Student: The target is an NAD(P)-dependent oxidoreductase from Bowmanella: MFKTIGICGCGWLGFPLALQLTRSGHKVLGTSRSENKLALLLQQNISAYRFSLGELLPWSSPPDVLVLNLPPGRRQFDEQSFTKDMTTLIQQALEQQSKILFISSTSIYGQALGEITEQHMPQPDTASAKAHLRLEQQILQSGQGSILRLAGLIGPGRHPVKQLSGRVLDKGEQKVNLVHQQDVITAIEAIIQQGQWQQVFHLSATEHPSRAEFYTWAAAKAGLNAPQFTPATTADKGRWINADASLKTLGIGLRYPSPYDMPIECD

The starting binder is a nanobody: QWQLVESGGGLVQAGGSLRLSCTASGFTFSSSLFGWYRQTAGNEREWVAFILTTGRIHYADSVKGRFTISRDNAKNTVYLQMNSLKPEDTAVYYCAATNYLVGLTSWGQGTPVTVSS

The predicted pose of the binder on its target:
């Protein structure tokens, strides 16, 4: 069943998502603040709308589904302003009868330890994570949406090893929680196509190596200076995100079940 | 202070085998990732195999099923068993170690391997 799908906003994840949904036969309405991105959307025969958070939604014929993928974004994060503007946007979409898929983050679990499933209570400890949890609650309480909580993202042009190269780090014993862009796009398409509303989904690779081992390997493989990890002072292994229930519900597998198999696109 | 010494290179006919050894001294072996790289004339070094502190192993696609990396922590030695050798495997082979407590990669001097057709 083909749908009209709005994407707020079409950045690193949202643009390739828009392309994939269009190739699958959906009508996509993409937003961006950037004239260059709007031009790229139009070149791909995707309806393009200039939009900034805080404005009214730009379409008169609303989509069946709205994917909310607006990062808090800039160096000066204002939690109150972000949450207010997102709340208003959500209310507009609900009034337009759109289903909402909110792209959220496993950062909402804060300092929780051990195996984390979709049933674990969020423990947000940053301004951004607290804002995400409030928005999740609003969407779930509406009866018209679902939440997709993502582990750390890897994909074209994006790998954490680039930022960690050569640095002195702690917590080398803690597990990584990572997921590839392609698997996220696959999951989003499945949620929309199957009409999986009023659900909370996780997405993460199934393997969770330690930070020290994984990033030392990633740096070596990429020809980068390795990070230096301070010696362990505790046996704290951190947390690992279990997405098995979500994968089963969606009937999908992961193309990249291990972060070791994800391309390291560095140059 | 930290030294890696390779051995075991040489001339071999296609289809043959060689075993390379890399002995490490002067640093903590158990906190080090080890790798084998190879280099042909005029090209950059390319990785061949890694063995991690946990024993996890990675191979380049070009050598999977033919090469085996292993480590002996008691002897501070890493091995590369190279079977079913091809002329394309001709290169200088280097052992490398990256210690995650120090964040530095140390390289051996290299051992040449020539595979004749």
């Amino acid at each position: 069943m083909f749908k009209t799908i709005g994407i707020c906003g079409c950045g690193w994840l949202g643009f390739p998502l828009a392309l994939q949904l269009t190739r699958s036969g959906h009508k996509v309405l993409g937003t961006s603040r950037s004239e260059n991105k709007l031009a790229l959307l139009l070149q791909q025969n995707i309806s393009a709308y200039r939009f900034s958070l805080g404005e009214l939604l730009p379409w008169s014929s609303p989509p069946d589904v709205l994917v909310l993928n607006l990062p808090p974004g800039r160096r000066q994060f204002d939690e109150q302003s972000f949450t207010k503007d997102m709340t208003t946007l959500i209310q507009q979409a609900l009034e337009q009868q759109s289903k909402i898929l909110f792209i959220s983050s496993t950062s909402i679990y804060g300092q929780a330890l051990g195996e984390i499933t979709e049933q674990h209570m969020p423990q947000p400890d940053t301004a951004s994570a607290k804002a995400h949890l409030r928005l999740e609650q609003q969407i779930l309480q509406s009866g018209q949406g679902s939440i997709l909580r993502l582990a750390g993202l890897i994909g074209p042009g994006r790998h954490p090893v680039k930022q960690l190269s050569g640095r002195v780090l702690d917590k080398g014993e803690q597990k990584v929680n990572l997921v590839h862009q392609q698997d996220v796009i696959t999951a989003i398409e499945a949620i929309i196509q199957q009409g999986q509303w009023q659900q909370v989904f996780h997405l993460s690779a199934t393997e969770h190596p330690s930070r020290a081992e994984f990033y030392t390997w990633a740096a070596a493989k990429a020809g980068l200076n390795a990070p230096q990890f301070t010696p362990a002072t505790t046996a704290d292994k951190g947390r690992w995100i279990n997405a098995d229930a979500s994968l089963k519900t969606l009937g999908i597998g992961l193309r990249y079940p291990s972060p070791y198999d994800m391309p390291i696109e560095c140059d | 202070q930290w030294q890696l010494v390779e051995s075991g290179g040489g001339l071999v006919q296609a289809g043959g085998s060689l075993r390379l050894s890399c002995t490490a001294s002067g640093f903590t072996f158990s906190s080090s990732l080890f790798g084998w790289y190879r280099q042909t004339a005029g090209n950059e070094r390319e990785w061949v195999a890694f063995i991690l502190t946990t024993g996890r192993i990675h191979y380049a696609d070009s050598v999977k099923g033919r090469f085996t990396i292993s480590r002996d922590n008691a002897k501070n030695t890493v091995y590369l068993q190279m079977n079913s050798l091809k002329p394309e495997d001709t290169a200088v082979y280097y052992c490398a170690a990256t210690n995650y407590l120090v964040g530095l990669t140390s390289w051996g001097q290299g051992t040449p391997v020539t595979v004749s057709s």

Where do they meet?

Tutor: At target helix residues including Glu213, Thr216, Trp217, Ala220 and Tyr260, and loop residues including Glu207 and Phe229. Numbering is sequential along each chain, not an antibody scheme; here, residues above 117 are the target's and the rest the binder's. All structures and outcomes are computed predictions, untested by experiment.

Student: In CDR2, Thr53 hydrogen-bonds to Glu213. What does p.Thr53Lys do?

Tutor: It brings a large predicted loss, with no reliable binding pose. Despite its complementary charge, lysine is probably too long to replace that short hydroxyl contact.

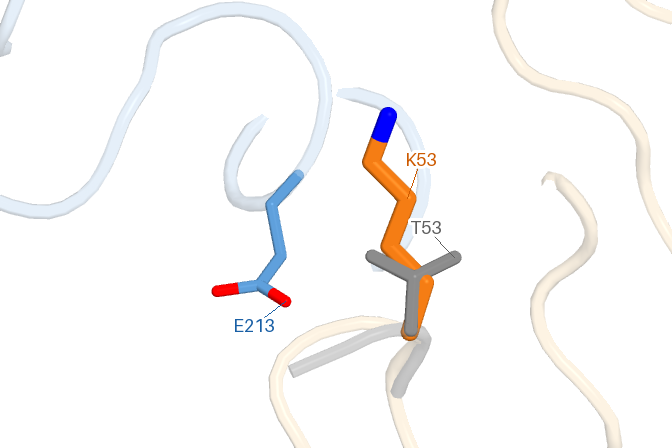
The swap p.Thr53Lys is overlaid on the earlier pose near Glu213, with the old side chain gray, the new orange and the target blue. Throughout, dashed lines are the polar contacts of just the one model drawn; the description keeps to bonds found in a majority of the models.

Student: Phe50 rests against Trp217, Ala220 and Lys221, while Arg56 salt-bridges Glu207 and touches Tyr260. What about p.Phe50Gln + p.Arg56Trp?

Tutor: That is predicted to weaken binding greatly, and placement becomes uncertain. Losing the aromatic packing, the charge pair or both could be responsible.

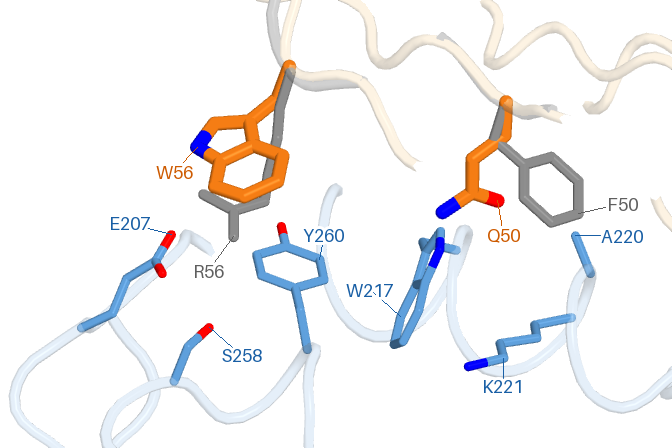
Here p.Phe50Gln + p.Arg56Trp is overlaid near target Glu207, Trp217 and Tyr260.

Student: And p.His58Thr + p.Val102Thr? His58 lies against Trp217 and Tyr260; Val102, in CDR3, grazes Gln228.

Tutor: The pair is predicted to be very harmful. No dependable pose emerges, so contacts cannot explain why.

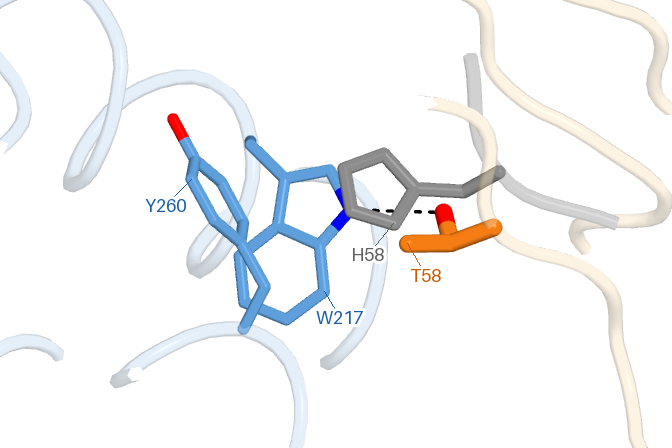
The swap p.His58Thr appears with target Trp217 and Tyr260.

Student: Tyr100 contacts Ala212 and Thr216 and bonds backbone to backbone with Phe229; Leu104 has no steady partner. How does p.Tyr100Glu + p.Leu104Arg fare?

Tutor: It gives a predicted loss and an unresolved pose. Removing the ring may cost packing, though the swaps cannot be separated here.

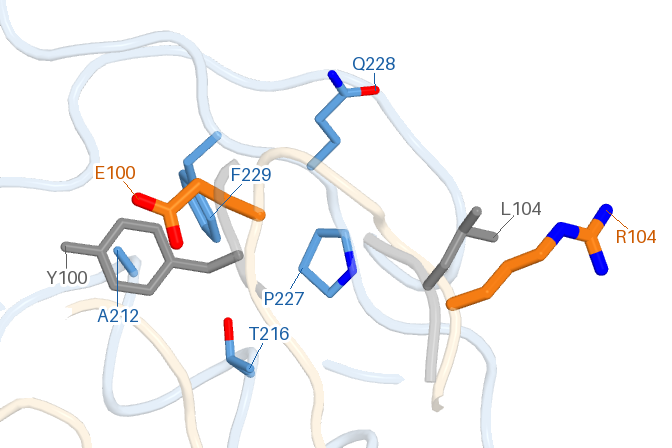
An overlay shows p.Tyr100Glu + p.Leu104Arg near target Ala212, Thr216 and Phe229.

Student: Thr98, in CDR3, touches Thr216, and Val102 grazes Gln228. What about p.Thr98Ile + p.Val102Thr?

Tutor: This design is predicted to strengthen binding and becomes the incumbent, the best so far, on which swaps are made. Ile98 reaches both Thr216 and Ala220, while Thr102 still only brushes Gln228. A larger nonpolar side chain plausibly suits the helix's methyl groups, but neither swap is isolated.

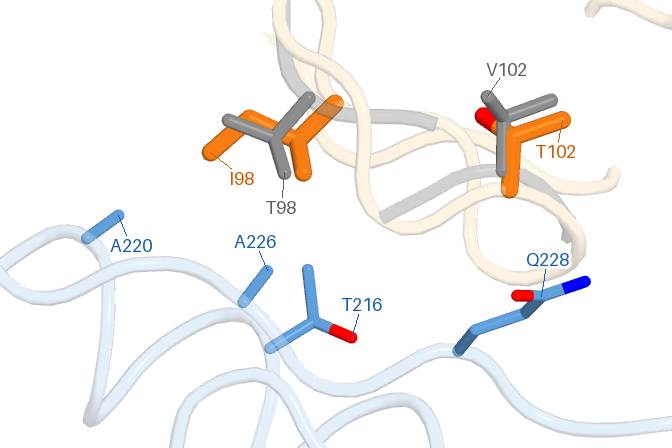
The swaps p.Thr98Ile + p.Val102Thr appear with target Thr216, Ala220 and Gln228.

Student: Asn99 makes no consistent target contact. What happens with p.Asn99Ser?

Tutor: There is a predicted gain, so Ser99 joins the incumbent. It has no steady partner either; meanwhile Phe50 loses Lys221, and Thr54 its hydrogen bonds to Glu213. The contacts don't explain the gain, which might involve CDR3's shape.

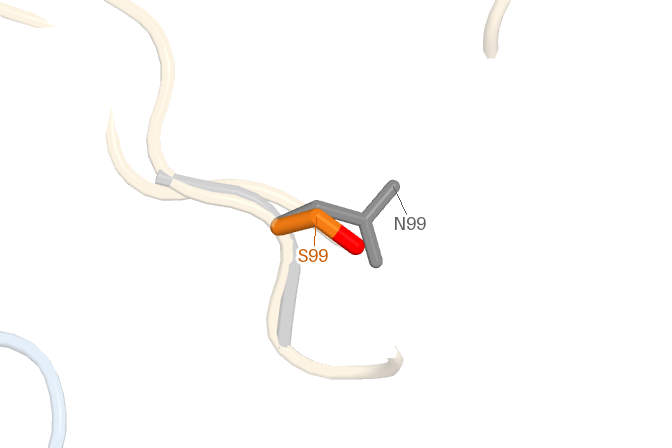
The swap p.Asn99Ser is shown, with no target residue near enough to draw.

Student: Tyr100 now also leans on Glu213 and hydrogen-bonds to it. What about p.Tyr100Glu alone?

Tutor: It is predicted to destabilize the complex severely, leaving no trustworthy pose. Glutamate probably sacrifices the ring's packing while putting negative charge beside Glu213.

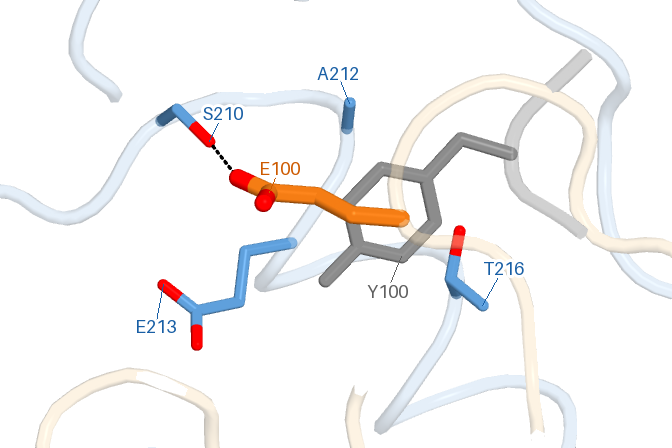
Target Ala212, Glu213 and Thr216 are drawn with p.Tyr100Glu.

Student: Leu52 nestles against Glu213, Trp217 and Tyr260, and Leu101 against Pro231. How does p.Leu52Pro + p.Leu101Arg do?

Tutor: The predicted loss is large. Arg101 still meets Pro231, but Pro52 merely skims Glu213, whose hydrogen bonds shift from Thr53 and Tyr100 to Thr54 and Gly55. Proline may reshape CDR2 and uncover the target's aromatic rings, though arginine could contribute.

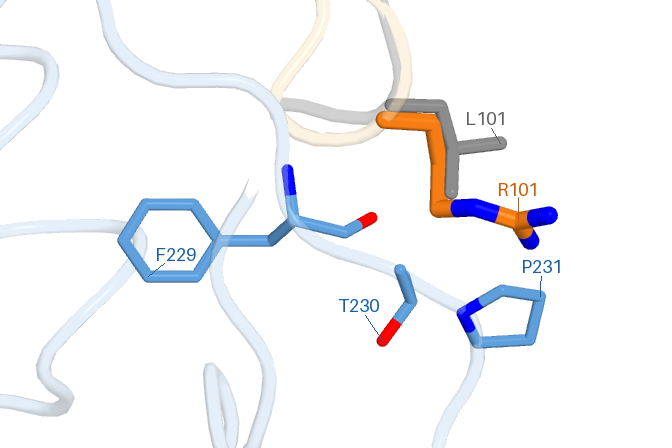
The swap p.Leu101Arg appears with target Phe229, Thr230 and Pro231.

Student: And p.Tyr100Trp + p.Gly103Val? Tyr100 sits on the helix around Glu213, and Gly103 lightly touches Ala226, Pro227 and Gln228.

Tutor: Together they are predicted to weaken binding sharply, with no settled pose. Tryptophan lacks tyrosine's hydroxyl, and valine may crowd the target loop; either could matter.

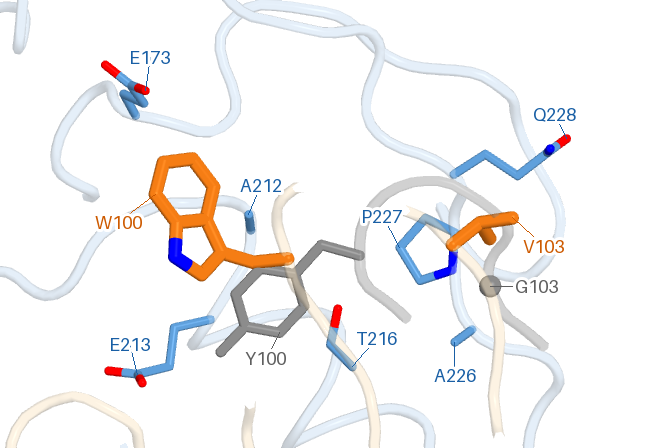
Here p.Tyr100Trp + p.Gly103Val is overlaid near target Glu213, Thr216 and Pro227.

Student: Thr54 only brushes Glu213, while Tyr100 bonds to it. What about p.Thr54Ile + p.Tyr100Leu?

Tutor: This is predicted to be very harmful, and the binder's position is unclear. Both swaps replace a hydroxyl-bearing side chain with hydrocarbon, probably a poor neighbor for a carboxylate.

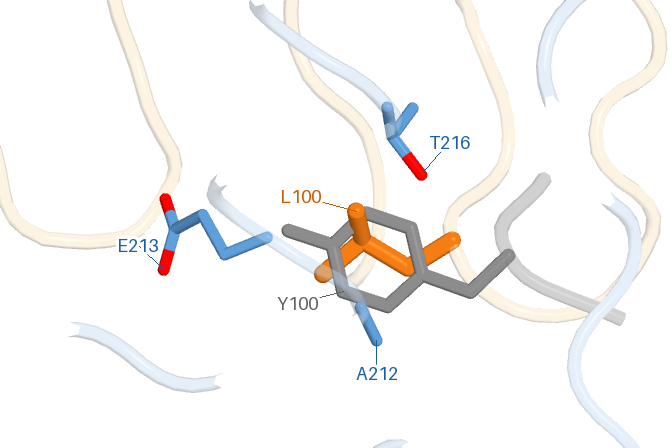
Target Ala212, Glu213 and Thr216 accompany p.Tyr100Leu.

Student: His58 contacts Trp217 and Tyr260, and Gly103 skims the loop around Pro227. What does p.His58Met + p.Gly103His give?

Tutor: A large predicted loss, without a credible pose. Histidine may not fit where glycine does, or methionine may lack a useful polar group beside Trp217.

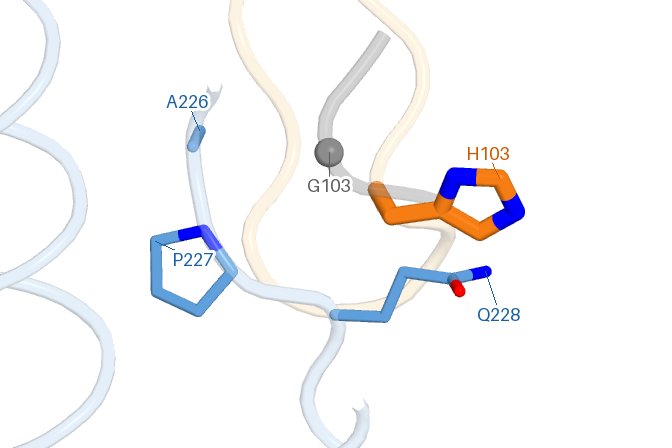
An overlay shows p.Gly103His near target Ala226, Pro227 and Gln228.

Student: In the incumbent, Ile98 rests on Thr216. What about p.Ile98Ser?

Tutor: That swap is predicted to destabilize the complex greatly. Ser98 hardly reaches Thr216 or Ala220, and Leu101 loses Pro231, although framework Tyr37 gains a hydrogen bond to Ala220's backbone and Phe50 regains Lys221. Nonpolar bulk at 98 appears important, consistent with isoleucine's earlier replacement of threonine.

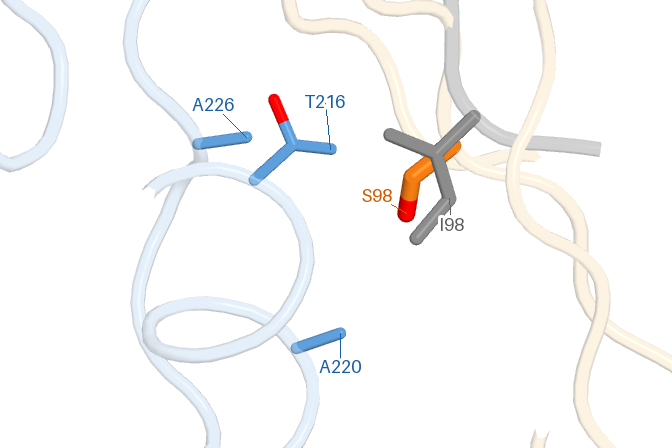
The swap p.Ile98Ser appears with target Thr216, Ala220 and Ala226.

Student: Arg56 pairs with Glu207 and lies against Tyr260; Gly103 grazes the Pro227 loop. How does p.Arg56His + p.Gly103Arg fare?

Tutor: Binding is predicted to weaken considerably, and no pose is dependable. Shorter, mostly neutral histidine probably forfeits the salt bridge, while arginine may crowd position 103.

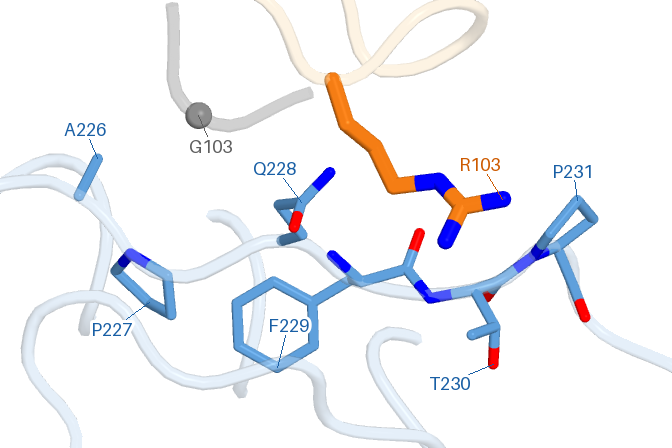
Here p.Gly103Arg is overlaid beside target Ala226 through Pro231.

Student: Thr102 and Gly103 both lightly touch that loop. And p.Thr102Tyr + p.Gly103Tyr?

Tutor: It brings a large predicted loss, with placement uncertain. Two rings may be too bulky here, or CDR3 may need glycine's flexibility.

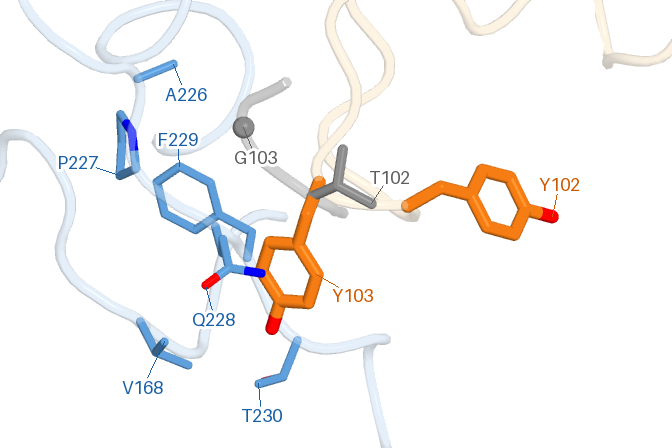
An overlay shows p.Thr102Tyr + p.Gly103Tyr near target Val168 and Ala226 through Thr230.

Student: Thr54 brushes Glu213, and His58 lies against Trp217 and Tyr260. What about p.Thr54Ser + p.His58Thr?

Tutor: The pair is predicted to be helpful, and both enter the incumbent. Ser54 hydrogen-bonds to Glu213 through backbone and side chain, while Thr53's backbone bond and Tyr100's bond to it disappear. Thr58 leaves Tyr260 but touches Trp217 and hydrogen-bonds to it. Small hydroxyl groups seem to fit these partners. Since p.His58Thr + p.Val102Thr gives a large predicted loss in the starting design, those swaps apparently depend on the others around them.

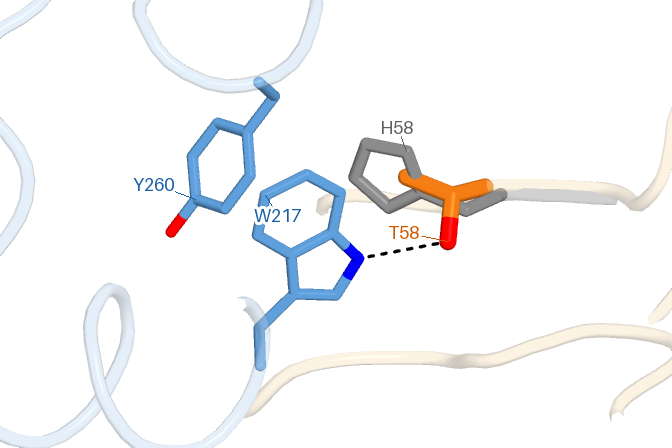
Target Trp217 and Tyr260 are drawn with p.His58Thr.

Student: Which design is best overall?

Tutor: The one carrying p.Thr54Ser + p.His58Thr + p.Thr98Ile + p.Asn99Ser + p.Val102Thr, a large predicted gain over the start: QWQLVESGGGLVQAGGSLRLSCTASGFTFSSSLFGWYRQTAGNEREWVAFILTSGRITYADSVKGRFTISRDNAKNTVYLQMNSLKPEDTAVYYCAAISYLTGLTSWGQGTPVTVSS

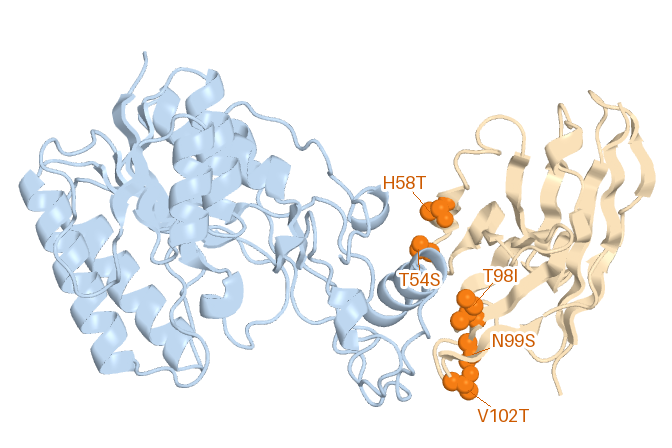
The final complex has the target pale blue, the binder pale orange and the changed side chains as orange spheres.

Student: What does this target want from a binder?

Tutor: The predictions favor nonpolar cover for its helices: Leu33, Phe50 and Leu52 around Trp217, Trp47 against Lys221, and Ile98 on Thr216. They favor small hydroxyl residues at 53 and 54 for Glu213 and, in this combination, at 58 for Trp217. Long, positive Arg56 bridges Glu207 and Asp261 in the final model. In CDR3, Tyr100 lays its ring on the helix and Leu101 meets Pro231, while their backbones bond to Phe229 and Gln228 respectively. Ser99 is preferred without steady contact.

They disfavor lysine at 53, serine at 98 and glutamate at 100. Proline at 52, replacing Phe50 or Arg56, other substitutes for Tyr100 and enlarging Gly103 also look risky, though that evidence comes only from paired swaps.